The target is a TIGR04076 family protein from Eubacteriales.

Target sequence: MSKCRITVVKKDLYADLIARYCDPATVPCEVFEVGDEFLVDRESFFNLRFRKPFCSEAWNAISTYVFTMVQGGEPSWAVNHTILTCCNDGARPVVFKLEHIDD

Starting nanobody, numbered sequentially: QVQLQESGGGLVQPGGSLRLSCAASGSLFRIAVIGWYRQAPGKQRELVAAISSGGIIKYADSVKGRFTISRDNAKNTVYLQMNSLKPEDTAVYYCTALRLSLKVKYWGQGTQVTVSS

Predicted structure:
């Protein structure tokens, strides 16, 4: 059964950019924690019901790649059926690992 | 619609203490970075202290060791304990709430703190 596993692998904070361009109270994301996992298949991609919150901005940023991995697509930069993506936040991005799983 | 309500300002002698309170709506309290900015006459607003929903704390260098920010989850309230107050701390103090994921910042109406003999 074709699936995509989404794993939060890193949370970043760009202190130099924040000092110049952002509110000094900016902190790393608190919606996601490193190690959070989400599974998506062809059916659940169109009717998401995760047990943990998933930021809609992050979903908007990554969902095309999630669908690609669900379908067994092979982005040219993928290694072992795996790619990295991130959310749209330029100051404190969340980094996701997307894995194709076929079982 | 009022989402932040600050209180606790006033007149105090140098070396004295005050505690500011900021009550937030429950939904805002659970997700926002809540803190305090201050503005003295003729100066720009500056961050004093902030605390995230996950407990990450930031202080301005000018207040470290004198001010303590804390949160009471049962009351949806953030406190700023201000000790060893100096005339330079005289300002209007604004409670703020920063919704980082929505890119929105909310401001209270402000409370005056005056440190004078």
């Amino acid at each position: 059964m074709s699936k995509c596993r989404i794993t939060v692998v890193k949370k970043d904070l760009y202190a130099d950019l924040i000092a110049r361009y952002c509110d000094p109270a900016t902190v790393p994301c608190e919606v996601f924690e490193v190690g959070d996992e989400f599974l998506v298949d062809r059916e659940s991609f169109f009717n998401l019901r995760f047990r943990k919150p998933f930021c809609s901005e992050a979903w908007n940023a990554i969902s095309t790649y999630v669908f690609t991995m669900v379908q067994g697509g092979e982005p040219s930069w993928a290694v072992n059926h795996t790619i990295l993506t991130c959310c749209n936040d330029g100051a404190r991005p969340v980094v996701f690992k997307l894995e194709h799983i076929d079982d | 619609q009022v989402q932040l309500q600050e209180s606790g300002g006033g007149l105090v002698q140098p070396g004295g203490s005050l505690r500011l309170s900021c009550a937030a709506s429950g939904s805002l309290f659970r997700i926002a970075v809540i803190g305090w900015y201050r503005q003295a006459p003729g100066k720009q607003r500056e961050l004093v202290a902030a605390i995230s929903s996950g407990g990450i704390i930031k202080y301005a260098d000018s207040v470290k060791g004198r001010f303590t920010i804390s949160r009471d989850n049962a009351k949806n309230t953030v406190y700023l304990q201000m000790n060893s107050l100096k005339p330079e701390d005289t300002a209007v103090y604004y409670c703020t709430a920063l919704r980082l994921s929505l890119k929105v910042k909310y401001w209270g109406q402000g409370t005056q703190v005056t440190v004078s003999s």

All structures and binding effects here were computed, and would need experiments to confirm them.

## Round 1

The binder changed A to V at position 50, L to I at 98 and L to G at 100. A50 had grazed target A25, L98 had rested on target D23 and A25, and L100 on target T26 and R92. On this prediction, binding weakened. No reliable pose emerged, but glycine may have left a packing gap.

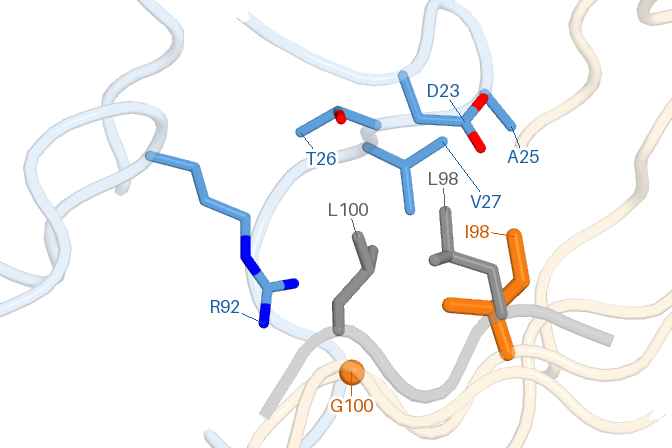
L to G at 100 and L to I at 98 (old gray, new orange), with target D23, A25, T26 and R92 in blue. Throughout, dashed lines are the polar contacts of just the one model drawn; some don't hold up in repeat predictions, and the text doesn't count them.

## Round 2

Next came S to R at position 52, G to R at 54, I to P at 56 and S to Y at 101. The originals had engaged target V27, E30 and R92. Binding was predicted to be badly compromised. The pose was uncertain, though the arginines may have crowded the hydrogen bonds around target E30.

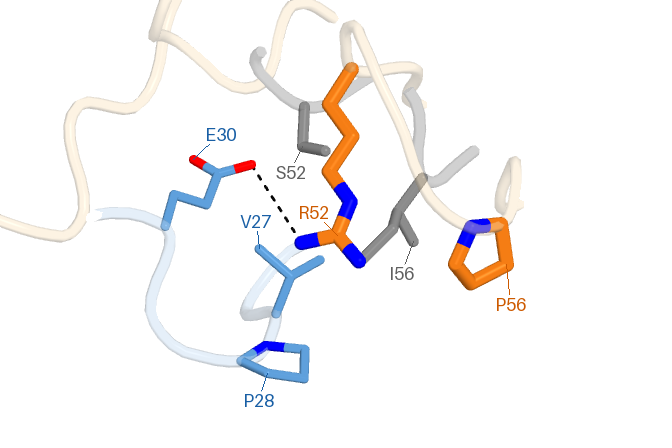
S to R at 52 and I to P at 56, with target V27 and E30.

## Round 3

This round combined I to L at position 34, L to F at 98, S to L at 101 and K to N at 103. Only L98 and S101 had held steady contacts, the latter hydrogen-bonding to target R92. Versus the parent, modelled binding was far worse. Without a dependable pose, the cause stayed unclear.

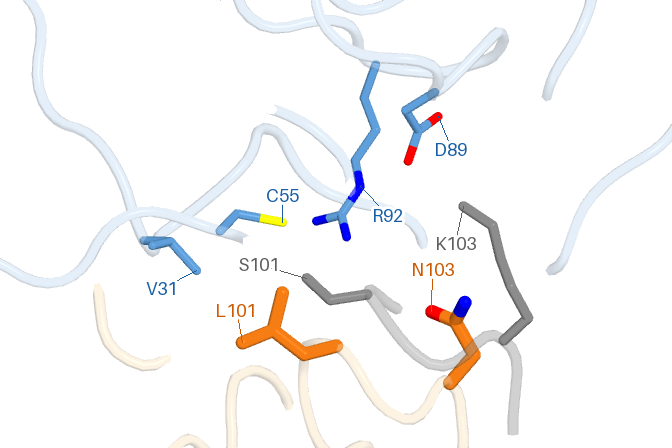
S to L at 101 and K to N at 103, with target D89 and R92.

## Round 4

The changes were V to L at position 33, A to L at 50, S to T at 52 and S to G at 101. The first two sites had grazed target A25, while the serines hydrogen-bonded to target E30 and R92. The model indicated severely impaired binding. It gave no clear pose, perhaps because the larger side chains lacked room.

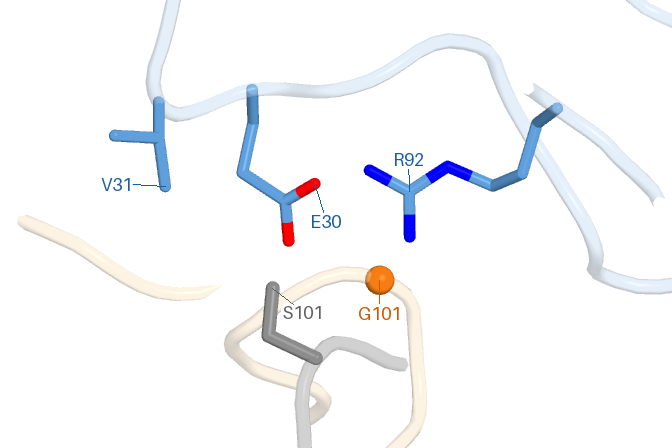
S to G at 101, with target V31 and R92.

## Round 5

Here S to A at position 53 joined L to Q at 98, L to I at 100 and K to E at 105. Alongside the leucines' packing, S53 had hydrogen-bonded to target E30 and K105 had formed a salt bridge with target D23. Predicted binding was much weaker. The placement was unresolved, but glutamate could have repelled that aspartate.

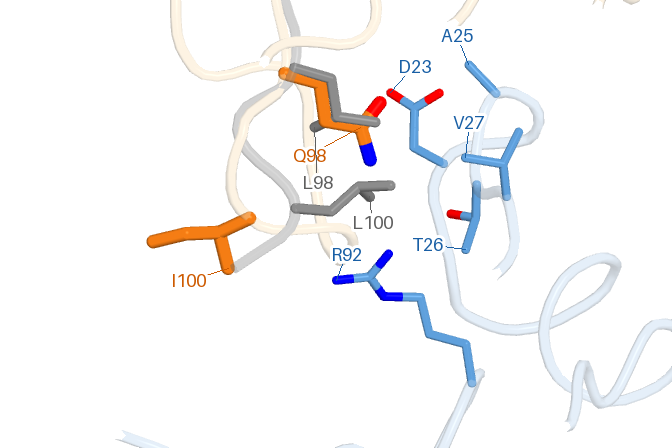
L to I at 100 and L to Q at 98, overlaid on the parent's pose, with target D23, T26 and R92.

## Round 6

This variant carried V to W at position 33, G to K at 54, L to T at 98 and L to I at 100. G54's backbone had hydrogen-bonded to target E30, and the others had lain along target D23 to V27. Binding was expected to suffer greatly. No convincing pose appeared, and tryptophan's bulk was one possible cause.

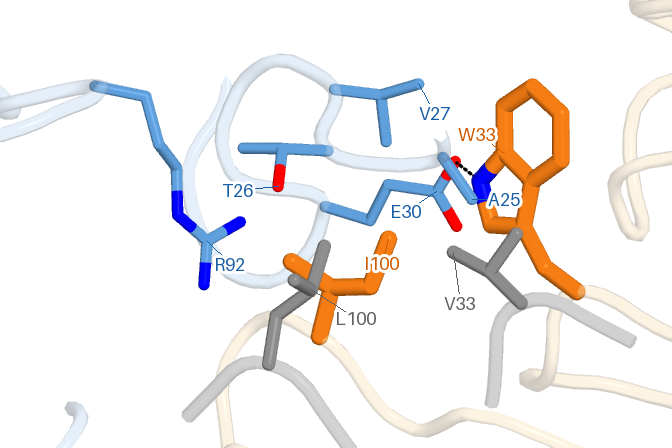
L to I at 100 and V to W at 33, with target A25, V27 and R92.

## Round 7

S to D at position 53 came with G to P at 54, L to I at 98 and S to G at 101. These sites had contacted target E30, D23, A25 and R92. The variant bound worse than the parent in the model. Its pose was doubtful, but aspartate could have repelled target E30, and proline has no backbone NH to donate.

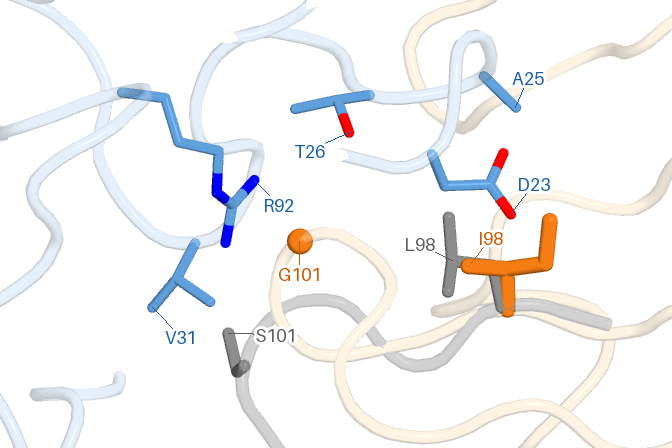
S to G at 101 and L to I at 98, overlaid on the parent's pose, with target D23, A25 and R92.

## Round 8

The changes were G to W at position 54, K to V at 58, L to D at 100 and K to R at 105. K58 had hydrogen-bonded to the backbone of target P24 and T26, while the rest met target E30, T26, R92 and D23. Computed binding was heavily impaired. With no trustworthy pose, crowding at 54 and lost packing at 100 were only suspects.

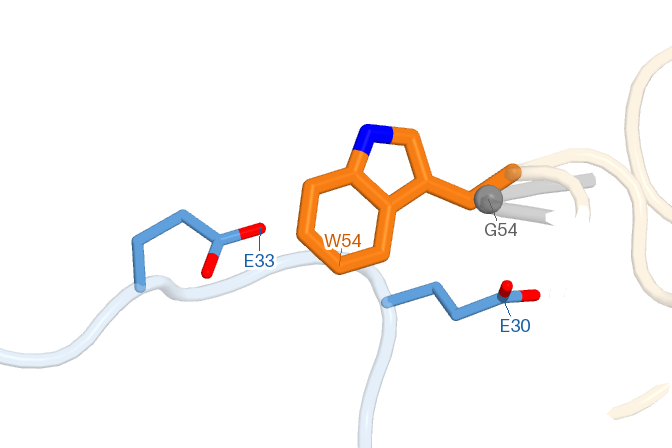
G to W at 54, with target E30 and E33.

## Round 9

Next came S to G at position 53, S to I at 101 and K to R at 103. The serines had hydrogen-bonded to target E30 and R92, while K103 had no steady partner. On this prediction, binding strengthened, and the variant became the parent.

R103 formed a salt bridge with target E57, whereas G53 only brushed target E30, and I101 target V31 and R92. Arginine's broad charged tip suits carboxylates and may have outweighed the lost hydrogen bonds, though no change was tested alone.

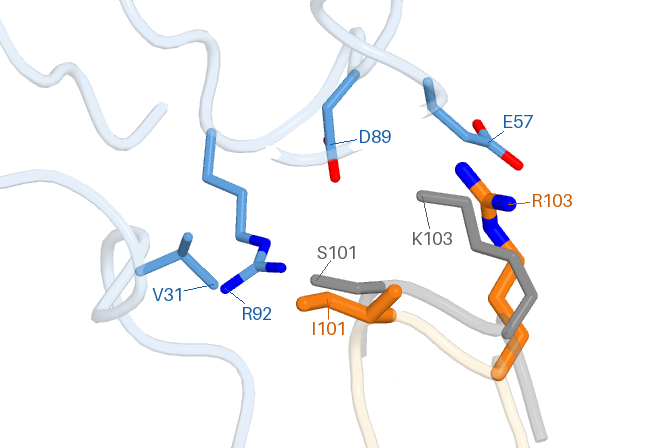
S to I at 101 and K to R at 103, with target V31, E57 and R92.

## Round 10

This round combined G to Y at position 54, I to R at 56, L to I at 98 and L to Q at 100. G54 had held target E30, I56 had leaned on target V27 and P28, and the leucines had retained their packing. Binding was predicted to be severely compromised. The pose was unsettled, but polar replacements at 56 and 100 plausibly weakened hydrophobic contact.

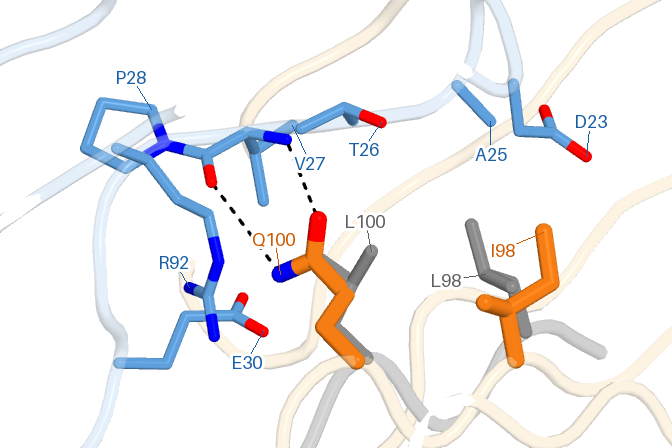
L to Q at 100 and L to I at 98, with target A25, T26 and R92.

## Round 11

S to N at position 52 joined G to A at 54 and L to F at 100. The first two sites had hydrogen-bonded to target E30, and L100 had covered target T26 and R92. Against the parent, modelled binding was far worse. No firm pose emerged, but every replacement was larger, suggesting limited room.

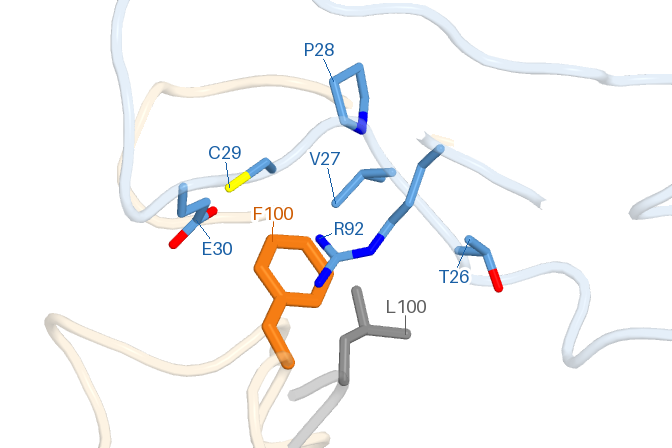
L to F at 100, with target T26 and R92.

## Round 12

The changes were G to K at position 53, I to L at 56, L to I at 100 and I to H at 101. G53 and I101 had made only glancing contacts, while I56 and L100 sat against target V27, P28, T26 and R92. The model indicated impaired binding.

K53 gained a backbone hydrogen bond to target E30, L56 and I100 kept most of the packing, and H101 skimmed target C55, E57 and R92. Meanwhile, binder R103 lost its salt bridge to target E57, a plausible reason for the decline.

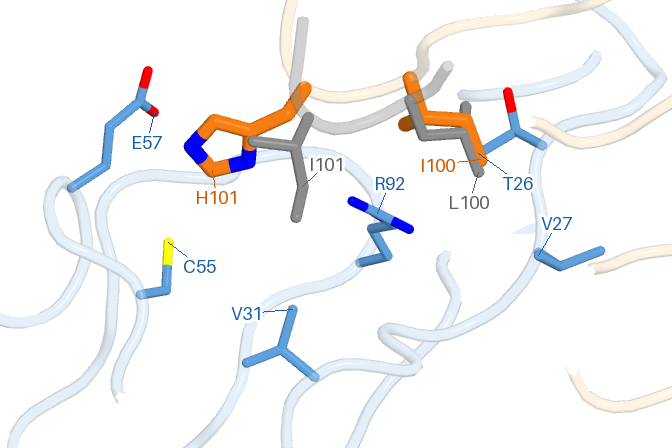
L to I at 100 and I to H at 101, with target T26, E57 and R92.

## Round 13

This variant carried S to N at position 52, I to Y at 101 and K to R at 105. S52 and K105 had paired with target E30 and D23, and I101 had brushed target V31 and R92. Predicted binding weakened sharply. The geometry was uncertain, but those polar pairings may have needed the original side-chain shapes.

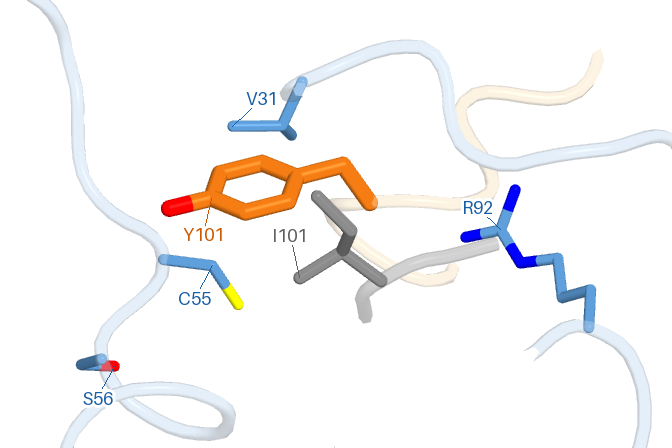
I to Y at 101, with target V31, C55 and R92.

## Round 14

Next came I to M at position 34, K to L at 58, R to F at 99 and I to T at 101. I34 and R99 had lacked steady contacts, K58 had engaged target P24 to T26, and I101 had grazed target V31 and R92. Binding was expected to improve, and this became the parent.

T101 nestled against target V31 and hydrogen-bonded to target R92, suggesting that threonine's methyl and hydroxyl suited this mixed surface. L58 gave up lysine's hydrogen bonds but stayed against target A25. M34 and F99 had no steady partners, though indirect contributions remained possible.

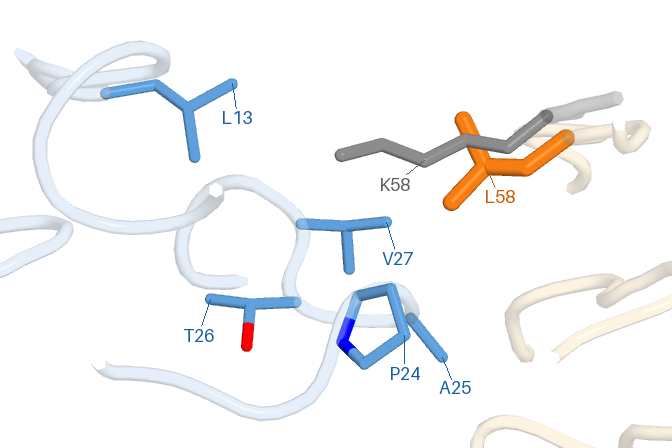
K to L at 58, with target P24, A25 and T26.

## Round 15

This round combined I to K at position 56, L to I at 58, L to V at 100 and R to N at 103. The first three sites had rested on target V27, A25, T26 and R92, while R103 by now bridged target E57 and D89. Versus the parent, computed binding was far worse. The packing survived, but neutral N103 had no steady contact, pointing to the lost salt bridges as the likely cause.

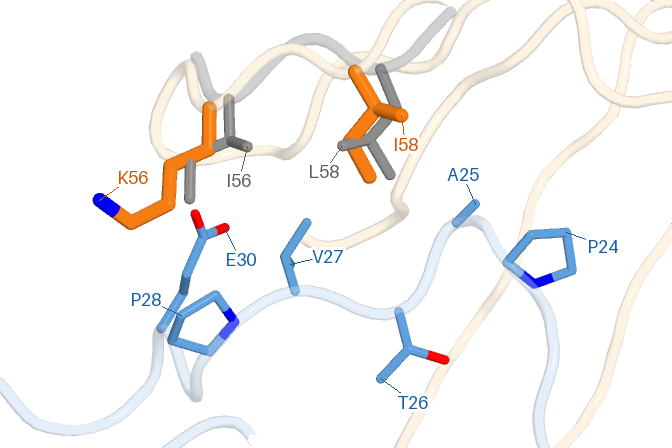
L to I at 58 and I to K at 56, with target A25, V27 and P28.

## Round 16

The changes were G to L at position 53, G to E at 55 and L to T at 100. G53's backbone had hydrogen-bonded to target E30, G55 had grazed it, and L100 had covered target T26 and R92. The model indicated greatly impaired binding. L53 kept the backbone bond, but E55 had no steady contact and T100 only skimmed target R92. Lost packing and repulsion from target E30 may both have contributed.

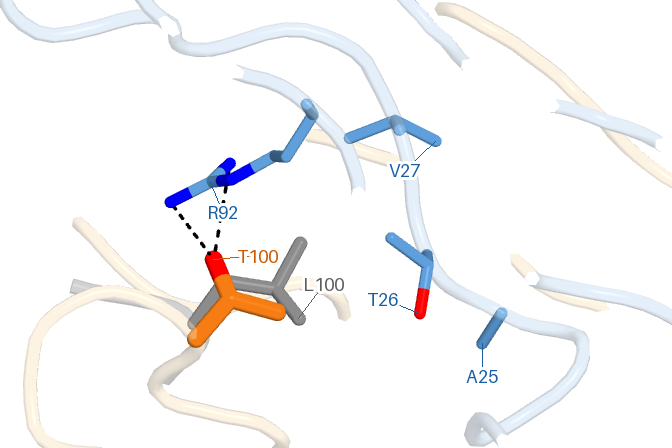
L to T at 100, with target T26 and R92.

## What the predictions favored

The best design came from round 14, with far better predicted binding than the start and a moderately confident interface. It kept that round's M34, L58, F99 and T101, plus G53 and R103 from round 9.

Final sequence: QVQLQESGGGLVQPGGSLRLSCAASGSLFRIAVMGWYRQAPGKQRELVAAISGGGIILYADSVKGRFTISRDNAKNTVYLQMNSLKPEDTAVYYCTALFLTLRVKYWGQGTQVTVSS

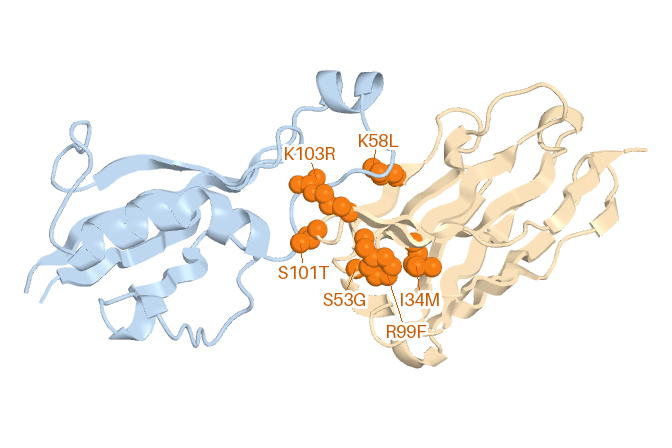
The final complex, with the target pale blue, the binder pale orange and changed side chains as orange spheres.

Because changes came in groups, individual preferences remain inferences. The predictions favored positive charges facing the target's acids: binder R103 at target E57 and D89, and binder K105 at target D23, which also hydrogen-bonded to binder Y37. They favored a compact binder loop of S52, G53 and G54 hydrogen-bonding to target E30, and a small hydroxyl-bearing side chain, T101, beside target V31 and R92. The binder's hydrophobic L47, I56, L58, L98 and L100 supplied packing along the target's D23 to V27 loop.

Every variant that replaced binder S52, G54, I56, L98, L100 or K105 fared worse in the model, even when the swap was conservative. The predictions favored keeping those residues, and avoiding extra bulk at 52 and 54, acidic side chains near the target's acids, and loss of the charge at 103.